# Side-chain swaps in a minibinder against a Knr4/Smi1-like protein

The target was a Knr4/Smi1-like domain-containing protein, possibly just one domain of it. Its site combined an acidic stretch of loop and helix, a patch of small nonpolar side chains, and neighbouring surfaces bearing aromatic and polar groups.

Target sequence: MDAVHEGLDAVRAELVGLGRPVVALLEPGLPAEAVHTRMGAGVPAELVSWFGWADGTREEPDQLVDEASFIPGYVLVSLAEALEFREEVEMDQPEGVRWLPLLVSPAADFYAAIWDGTEVQVASFVQGADEPMVYASIPLMLRTVTESFRTGAFEVDEEGYFDMHPELCDRVYEALNG

Starting binder, 78 residues: GYLKRKIRYGKEDPTIIIEPEEDEVIVYFKSENFSERLFFSGKNAKVEEKGRYIIVESDYFKMVIDLDEKEIEIEFYR

Backbone model:
Amino acid sequence: MDAVHEGLDAVRAELVGLGRPVVALLEPGLPAEAVHTRMGAGVPAELVSWFGWADGTREEPDQLVDEASFIPGYVLVSLAEALEFREEVEMDQPEGVRWLPLLVSPAADFYAAIWDGTEVQVASFVQGADEPMVYASIPLMLRTVTESFRTGAFEVDEEGYFDMHPELCDRVYEALNG
Amino acid sequence: GYLKRKIRYGKEDPTIIIEPEEDEVIVYFKSENFSERLFFSGKNAKVEEKGRYIIVESDYFKMVIDLDEKEIEIEFYR
Repeated sequence: MDAVHEGLDAVRAELVGLGRPVVALLEPGLPAEAVHTRMGAGVPAELVSWFGWADGTREEPDQLVDEASFIPGYVLVSLAEALEFREEVEMDQPEGVRWLPLLVSPAADFYAAIWDGTEVQVASFVQGADEPMVYASIPLMLRTVTESFRTGAFEVDEEGYFDMHPELCDRVYEALNG
Repeated sequence: GYLKRKIRYGKEDPTIIIEPEEDEVIVYFKSENFSERLFFSGKNAKVEEKGRYIIVESDYFKMVIDLDEKEIEIEFYR
């Protein structure tokens, strides 16, 4: 049973229901051996599952962010892109703590997997914010995303924007993670 | 961290509209057939036009829009 794949499948179902172009842009997932080779020993099983589900989003010339977004404003990055982003961003973490971005925005906001052993947390970092939003696990973050779609906190509005409603998002977050 | 990003926006040759707000800058790309908007966290944003360039600078980033190349370069501050 793969809770990460189940969570990603649930999000994809919501994107299909909204007619989002990103569904056709998801790239084939990596075999586990490729993830282990690129990340080295100690990579959590949940990250192997994540990149095994899809290896980012196909980039096309003049691509619109909304068309490529997995959630409003954020693109699901490939392992290669995640590693490049990590090299460019200096993040203060306690010794032994590792991280990797999973979703990135044009404004360099991102969701990161964070771990120091086998358990993975997710934190959402927004430029200018003092504290990240934390999710106890990847499946919990994905459940929060799915509920945000189901409640209309994430939606396609009347003007066609793929949008999020901060107050509703906060309510969903608190209900599942508070 | 120090980070640079580049965005190309030439699809359908959109009009760019920049709206500095209190805590963010909103960049719109509008054409007859689509609209897109991007949100950049940033306070005290100033917008300056210099010929083919539009420069947006805030506490958290500097953005240079090249109207001829239809390209945005963004440098994020720490």

All structures and changes in binding described here were predicted by computation, not measured.

In the starting model, the binder's fourth strand supplied much of the interface, reaching target Leu64, Val65, Asp66, Ala107, Gln127, Tyr161 and Asp163. Its first and eighth strands covered the patch from target Pro106 to Ala108, and its loops added further contacts. Each variant was made from the best design so far, the baseline, and compared with it. Every swap was in the binder.

1. The Phe40 to Gln variant was predicted to leave the binder far less able to bind the target. Phe40, on the fourth strand, had rested against target Ala107, and with Gln the binder could not be placed reliably. A polar amide was probably a poor substitute for a ring on this nonpolar patch.

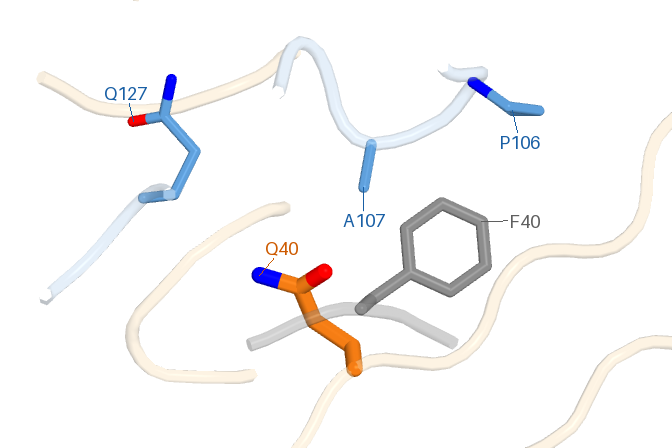
Phe40 to Gln, overlaid on the baseline pose, with the old side chain gray, the new one orange, and target Pro106, Ala107 and Gln127 blue. Throughout, dashed lines are the polar contacts of just the one model drawn; only those that persist from model to model count as bonds in the text.

2. For the Arg37 to Leu variant, the modelled interface bound far worse. Arg37, also on the fourth strand, had lain against target Tyr161 and formed a salt bridge with target Asp163. The variant had no dependable binding position, plausibly because Leu offered hydrocarbon for the ring but no charge for the carboxylate.

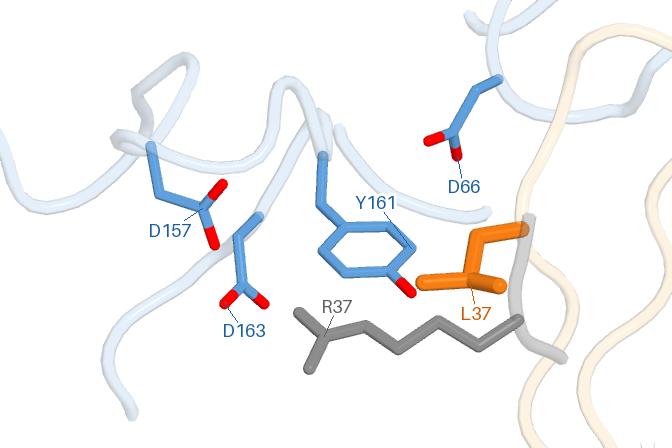
Arg37 to Leu, overlaid on the baseline pose, with target Asp66, Asp157, Tyr161 and Asp163.

3. Swapping Ile74 to Val was expected to leave binding essentially intact. Ile74, on the eighth strand, had only grazed target Pro106, and the shorter Val made no persistent contact. The lost methyl group apparently contributed little, and the baseline kept Ile.

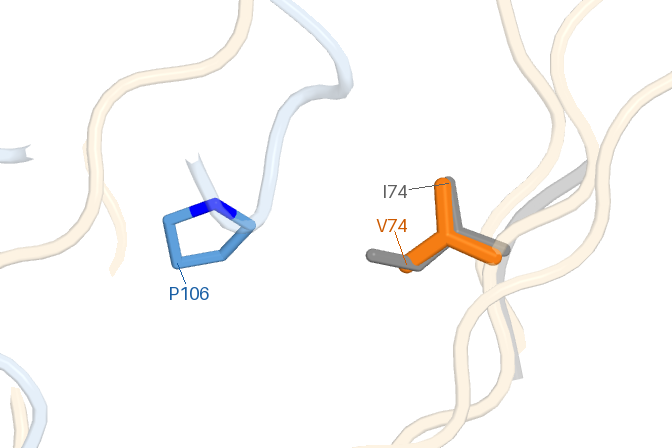
Ile74 to Val, with target Pro106.

4. The Arg37 to Tyr variant came out of the prediction much less able to bind. In principle, Tyr could have stacked with target Tyr161, but it could not replace the salt bridge to target Asp163, and no convincing arrangement of the complex emerged.

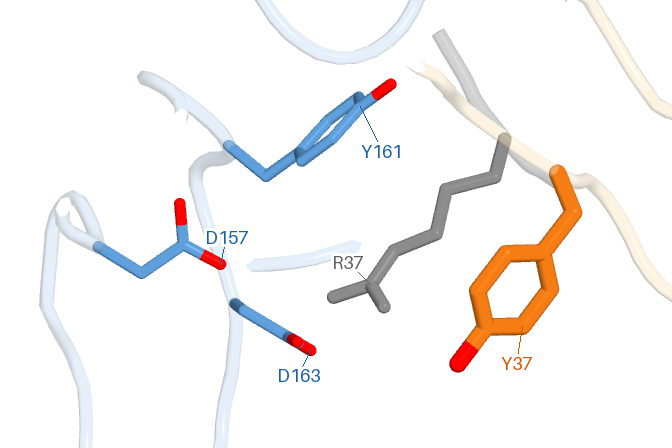
Arg37 to Tyr, with target Asp157, Tyr161 and Asp163.

5. With Ser41 to Ala, the computed interface bound about as well as before. Ser41, on the fourth strand, had touched target Gln127 and hydrogen-bonded to its backbone. Ala kept the contact without the hydrogen bond, suggesting that the hydroxyl was dispensable. Ser stayed in the baseline.

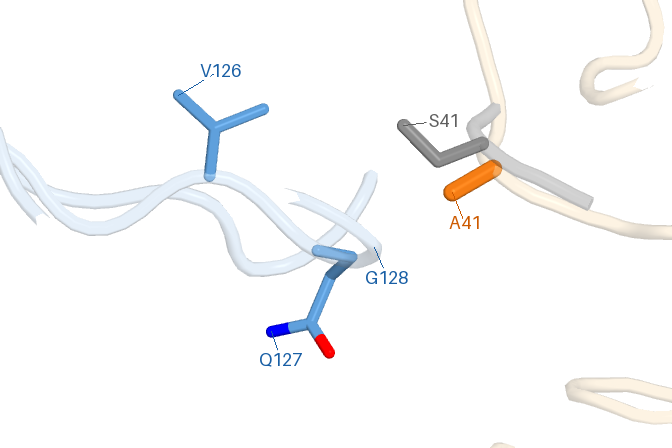
Ser41 to Ala, with target Val126, Gln127 and Gly128.

6. Introducing Arg78 to Lys left predicted binding about the same. Arg78, the binder's last residue, had leaned on target Glu90, whereas Lys only brushed it. Neither formed a salt bridge there, which may explain why exchanging one cation for another mattered little. The swap was not adopted.

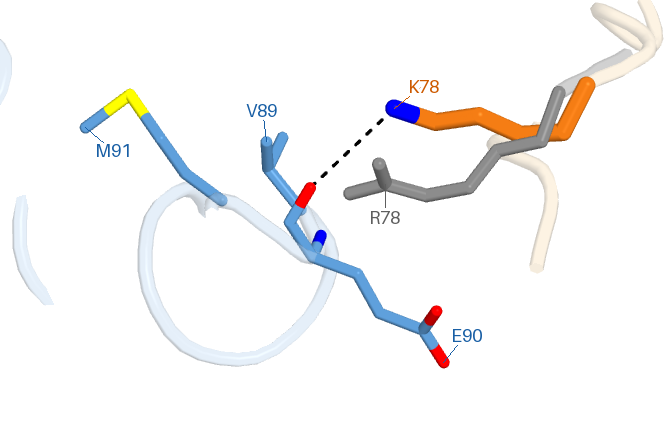
Arg78 to Lys, with target Val89, Glu90 and Met91.

7. The Arg37 to Met variant was predicted to be a far poorer binder. Met is long and flexible like Arg and might have covered target Tyr161, yet the binder's position became uncertain. Reach seemed insufficient without a charge to pair with target Asp163.

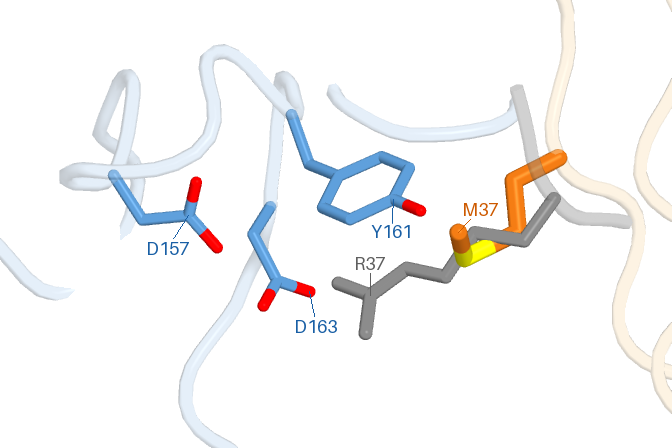
Arg37 to Met, overlaid on the baseline pose, with target Asp157, Tyr161 and Asp163.

8. For the Arg37 to Ser variant, the modelled interface bound worse. Ser had neither the length Arg had laid against target Tyr161 nor the charge for target Asp163, and again the complex could not be modelled reliably. The contacts did not explain why the loss was milder than with Leu, Tyr or Met.

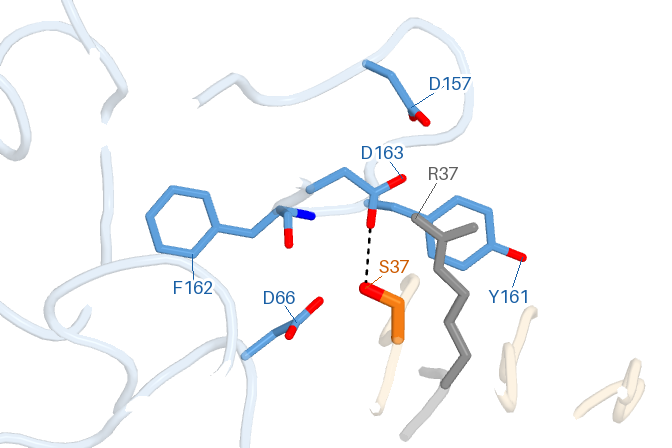
Arg37 to Ser, with target Asp66, Asp157, Tyr161, Phe162 and Asp163.

9. Swapping Arg78 to Gln raised predicted binding. Gln preserved the contact with target Glu90 and added hydrogen bonds to the backbone of target Glu88 and Glu90. Elsewhere, binder Lys11 gained contact with target Leu64, and binder Leu38 with target Pro106. Despite the acidic surroundings, a neutral amide that engaged the main chain seemed to suit this spot better than either cation. Gln78 entered the baseline.

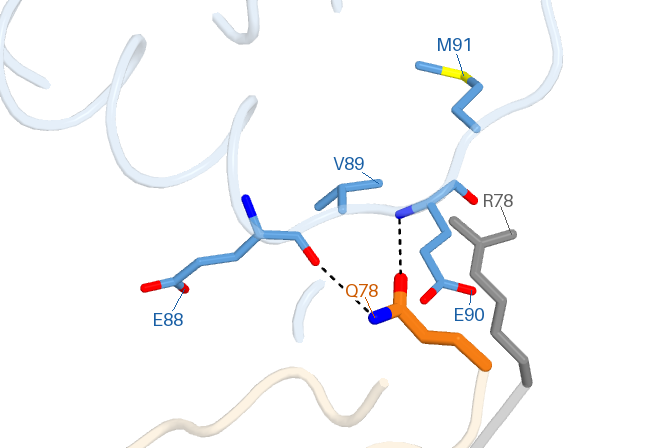
Arg78 to Gln, with target Glu88, Val89, Glu90 and Met91.

10. The Phe34 to His variant was computed to be better able to bind the target. Phe34, on the fourth strand, had sat against target Leu64. His did the same while also hydrogen-bonding to target Asp66, so its polar ring probably suited this boundary between nonpolar and acidic surface. His34 was carried forward with Gln78.

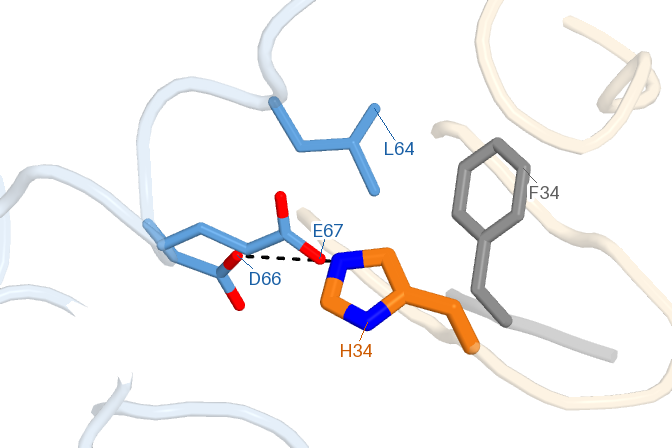
Phe34 to His, with target Leu64, Asp66 and Glu67.

11. With Tyr60 to Leu, the interface was predicted to bind better. This binder loop position exchanged a contact with target Gly128 for one with target Gln127. The smaller, branched side chain may have fitted more comfortably against the target's loop. Leu60 joined His34 and Gln78 in the baseline.

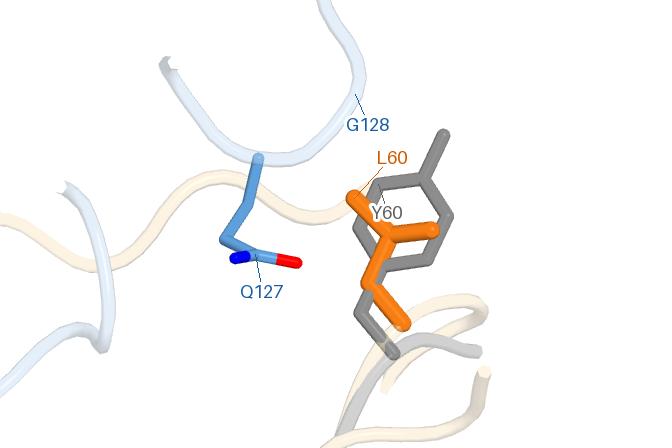
Tyr60 to Leu, with target Gln127 and Gly128.

12. Introducing Ser41 to Tyr lowered computed binding. Tyr reached both target Gln127 and Gly128 but gave up the backbone hydrogen bond. Binder Lys11 lost its contact with target Asp62 and its salt bridge to target Glu67, and binder Tyr28 left target Tyr161, which it touched in the baseline. Since Ala had managed without that hydrogen bond, the likelier problem was bulk shifting the binder.

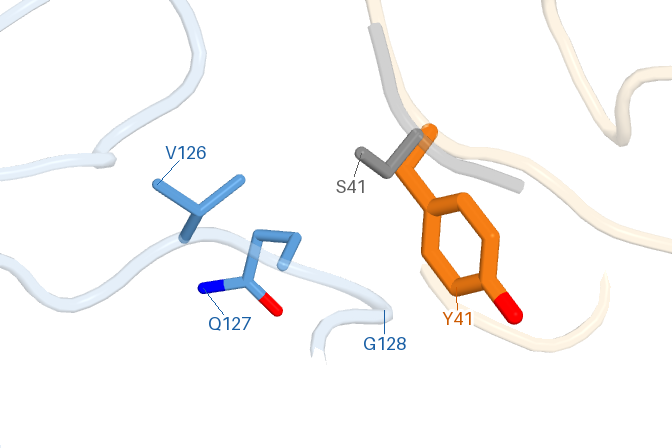
Ser41 to Tyr, with target Val126, Gln127 and Gly128.

13. The Phe40 to Leu variant was expected to leave the binder much less able to bind. Leu still met target Ala107, but binder Tyr28 and Leu38 parted from target Tyr161 and Val65, respectively, and binder His34 lost its hydrogen bond to target Asp66. Taken with the Gln variant, this suggested that the position needed the ring's size and shape as well as its hydrophobicity.

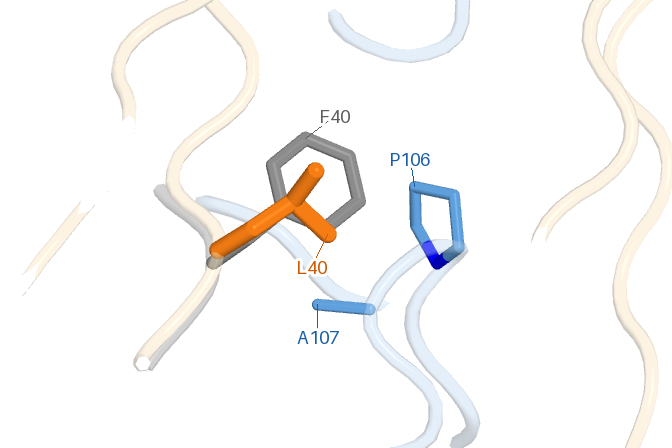
Phe40 to Leu, with target Pro106 and Ala107.

14. For the Leu60 to Lys variant, the modelled interface bound worse. Leu had rested on target Gln127, whereas Lys found no lasting partner, perhaps because its charged tip preferred solvent. Binder Lys11 gained packing against target Glu67, and binder Glu36 no longer lay close to the like charge of target Asp66. Those changes apparently did not compensate, as binder Tyr28 also lost target Tyr161 and binder His34 lost its hydrogen bond.

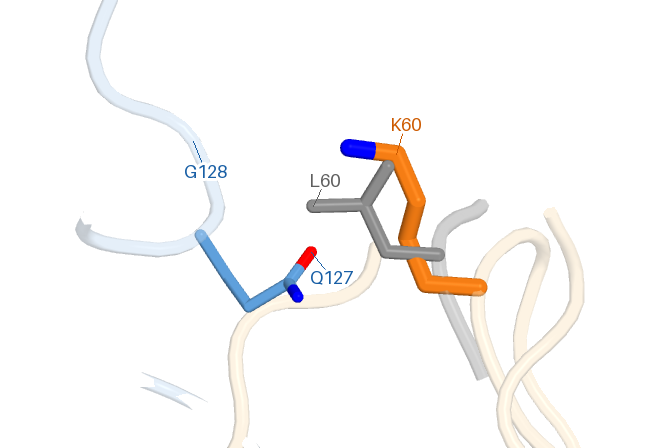
Leu60 to Lys, with target Gln127 and Gly128.

15. Swapping Leu60 to His reduced predicted binding. His maintained the contact with target Gln127 and even added a hydrogen bond to it, so the contacts alone did not account for the result. One possibility was that the new bond failed to repay the cost of removing water from a polar ring.

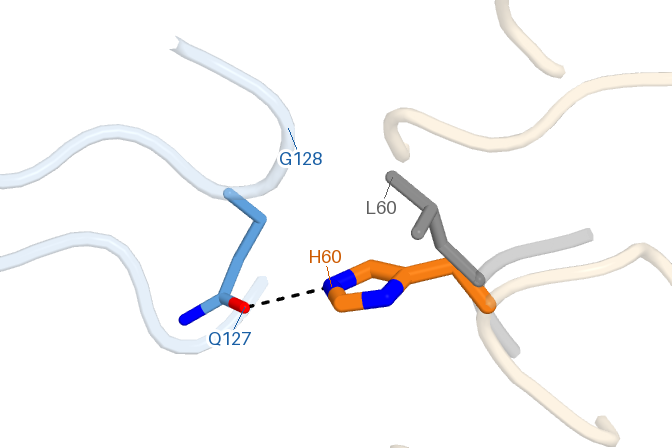
Leu60 to His, with target Gln127 and Gly128.

16. The Arg37 to Trp variant was computed to be far less capable of binding. Where Arg had engaged target Tyr161 and Asp163 together, the bulky indole yielded no trustworthy placement of the binder. Like the other replacements here, Trp was uncharged, which again pointed to the missing salt bridge.

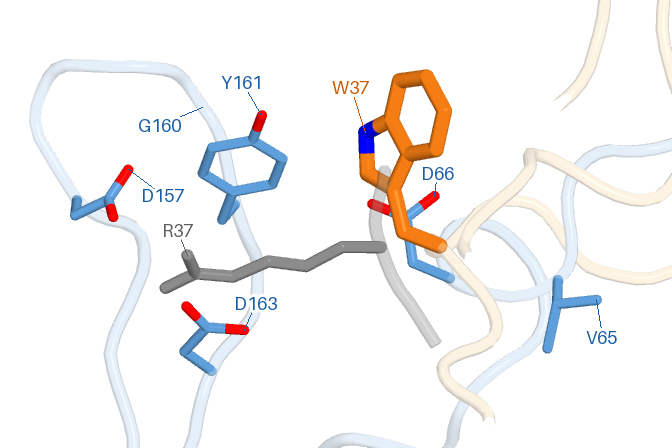
Arg37 to Trp, overlaid on the baseline pose, with target Val65, Asp66, Asp157, Gly160, Tyr161 and Asp163.

17. With Arg8 to Phe, the interface was predicted to bind worse. Arg8, on the first strand, had only skimmed target Asp62 and Gln63, and Phe made no consistent contact. Binder Tyr28 again left target Tyr161, and binder His34 lost its bond to target Asp66. Arg may have helped through longer-range attraction to this acidic stretch.

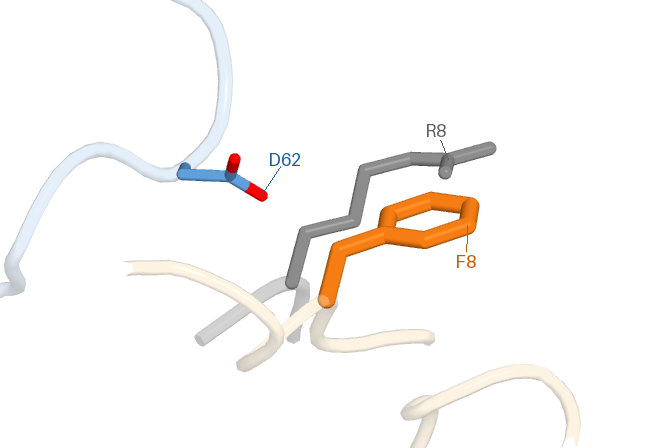
Arg8 to Phe, with target Asp62.

18. Introducing Leu3 to Trp sharply lowered modelled binding. Leu3, on the first strand, had nestled among target Phe85, Glu88, Val89 and Ala108, and Trp kept all but Glu88. Binder Arg5 gained contact with target Pro106, but binder Lys11 left target Leu64, and the hydrogen bonds from binder His34 to target Asp66 and from binder Gln78 to target Glu88 disappeared. The indole was probably too large to fit without displacing the binder.

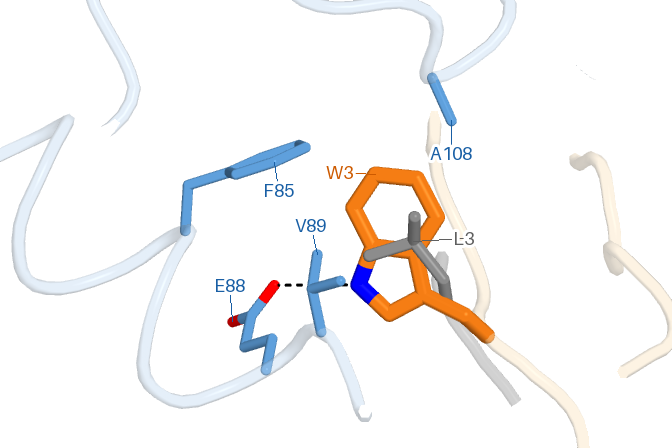
Leu3 to Trp, with target Phe85, Glu88, Val89 and Ala108.

The best design overall carried Phe34 to His, Tyr60 to Leu and Arg78 to Gln. It was predicted to bind far better than the starting binder, and its interface was modelled with confidence.

Final sequence: GYLKRKIRYGKEDPTIIIEPEEDEVIVYFKSENHSERLFFSGKNAKVEEKGRYIIVESDLFKMVIDLDEKEIEIEFYQ

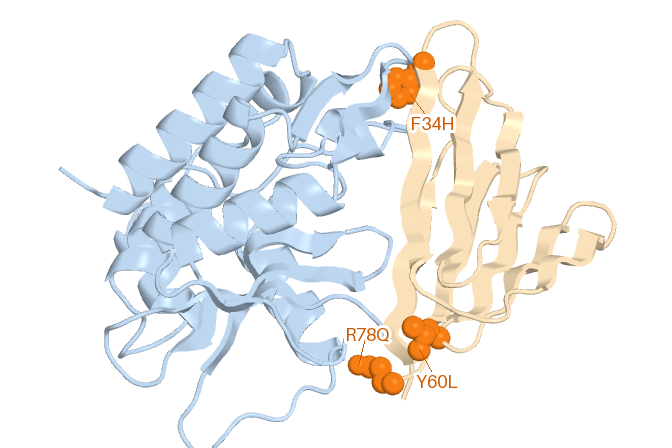
The whole final complex, with the target pale blue, the binder pale orange, and the side chains that differ from the start as orange spheres.

Taken together, the predictions favored a binder anchored by Arg37 against target Tyr161 and Asp163, Phe40 over target Ala107, and a moderately sized Leu3 beside target Phe85. Binder Glu36 hydrogen-bonded to the target backbone, and binder Ile7, Leu38 and Phe76 covered nonpolar surface, although no swap tested their importance.

Around those anchors, the predictions favored a hydrogen-bonding ring at binder position 34 for target Leu64 and Asp66, a compact aliphatic side chain at 60 for target Gln127, and an amide at 78 for the backbone of target Glu88 and Glu90. They favored keeping binder position 41 small and retaining Arg8. The choices to avoid, by the same predictions, were an uncharged residue at 37, loss of the ring at 40, large aromatics at 3 or 41, and polar or charged side chains at 60.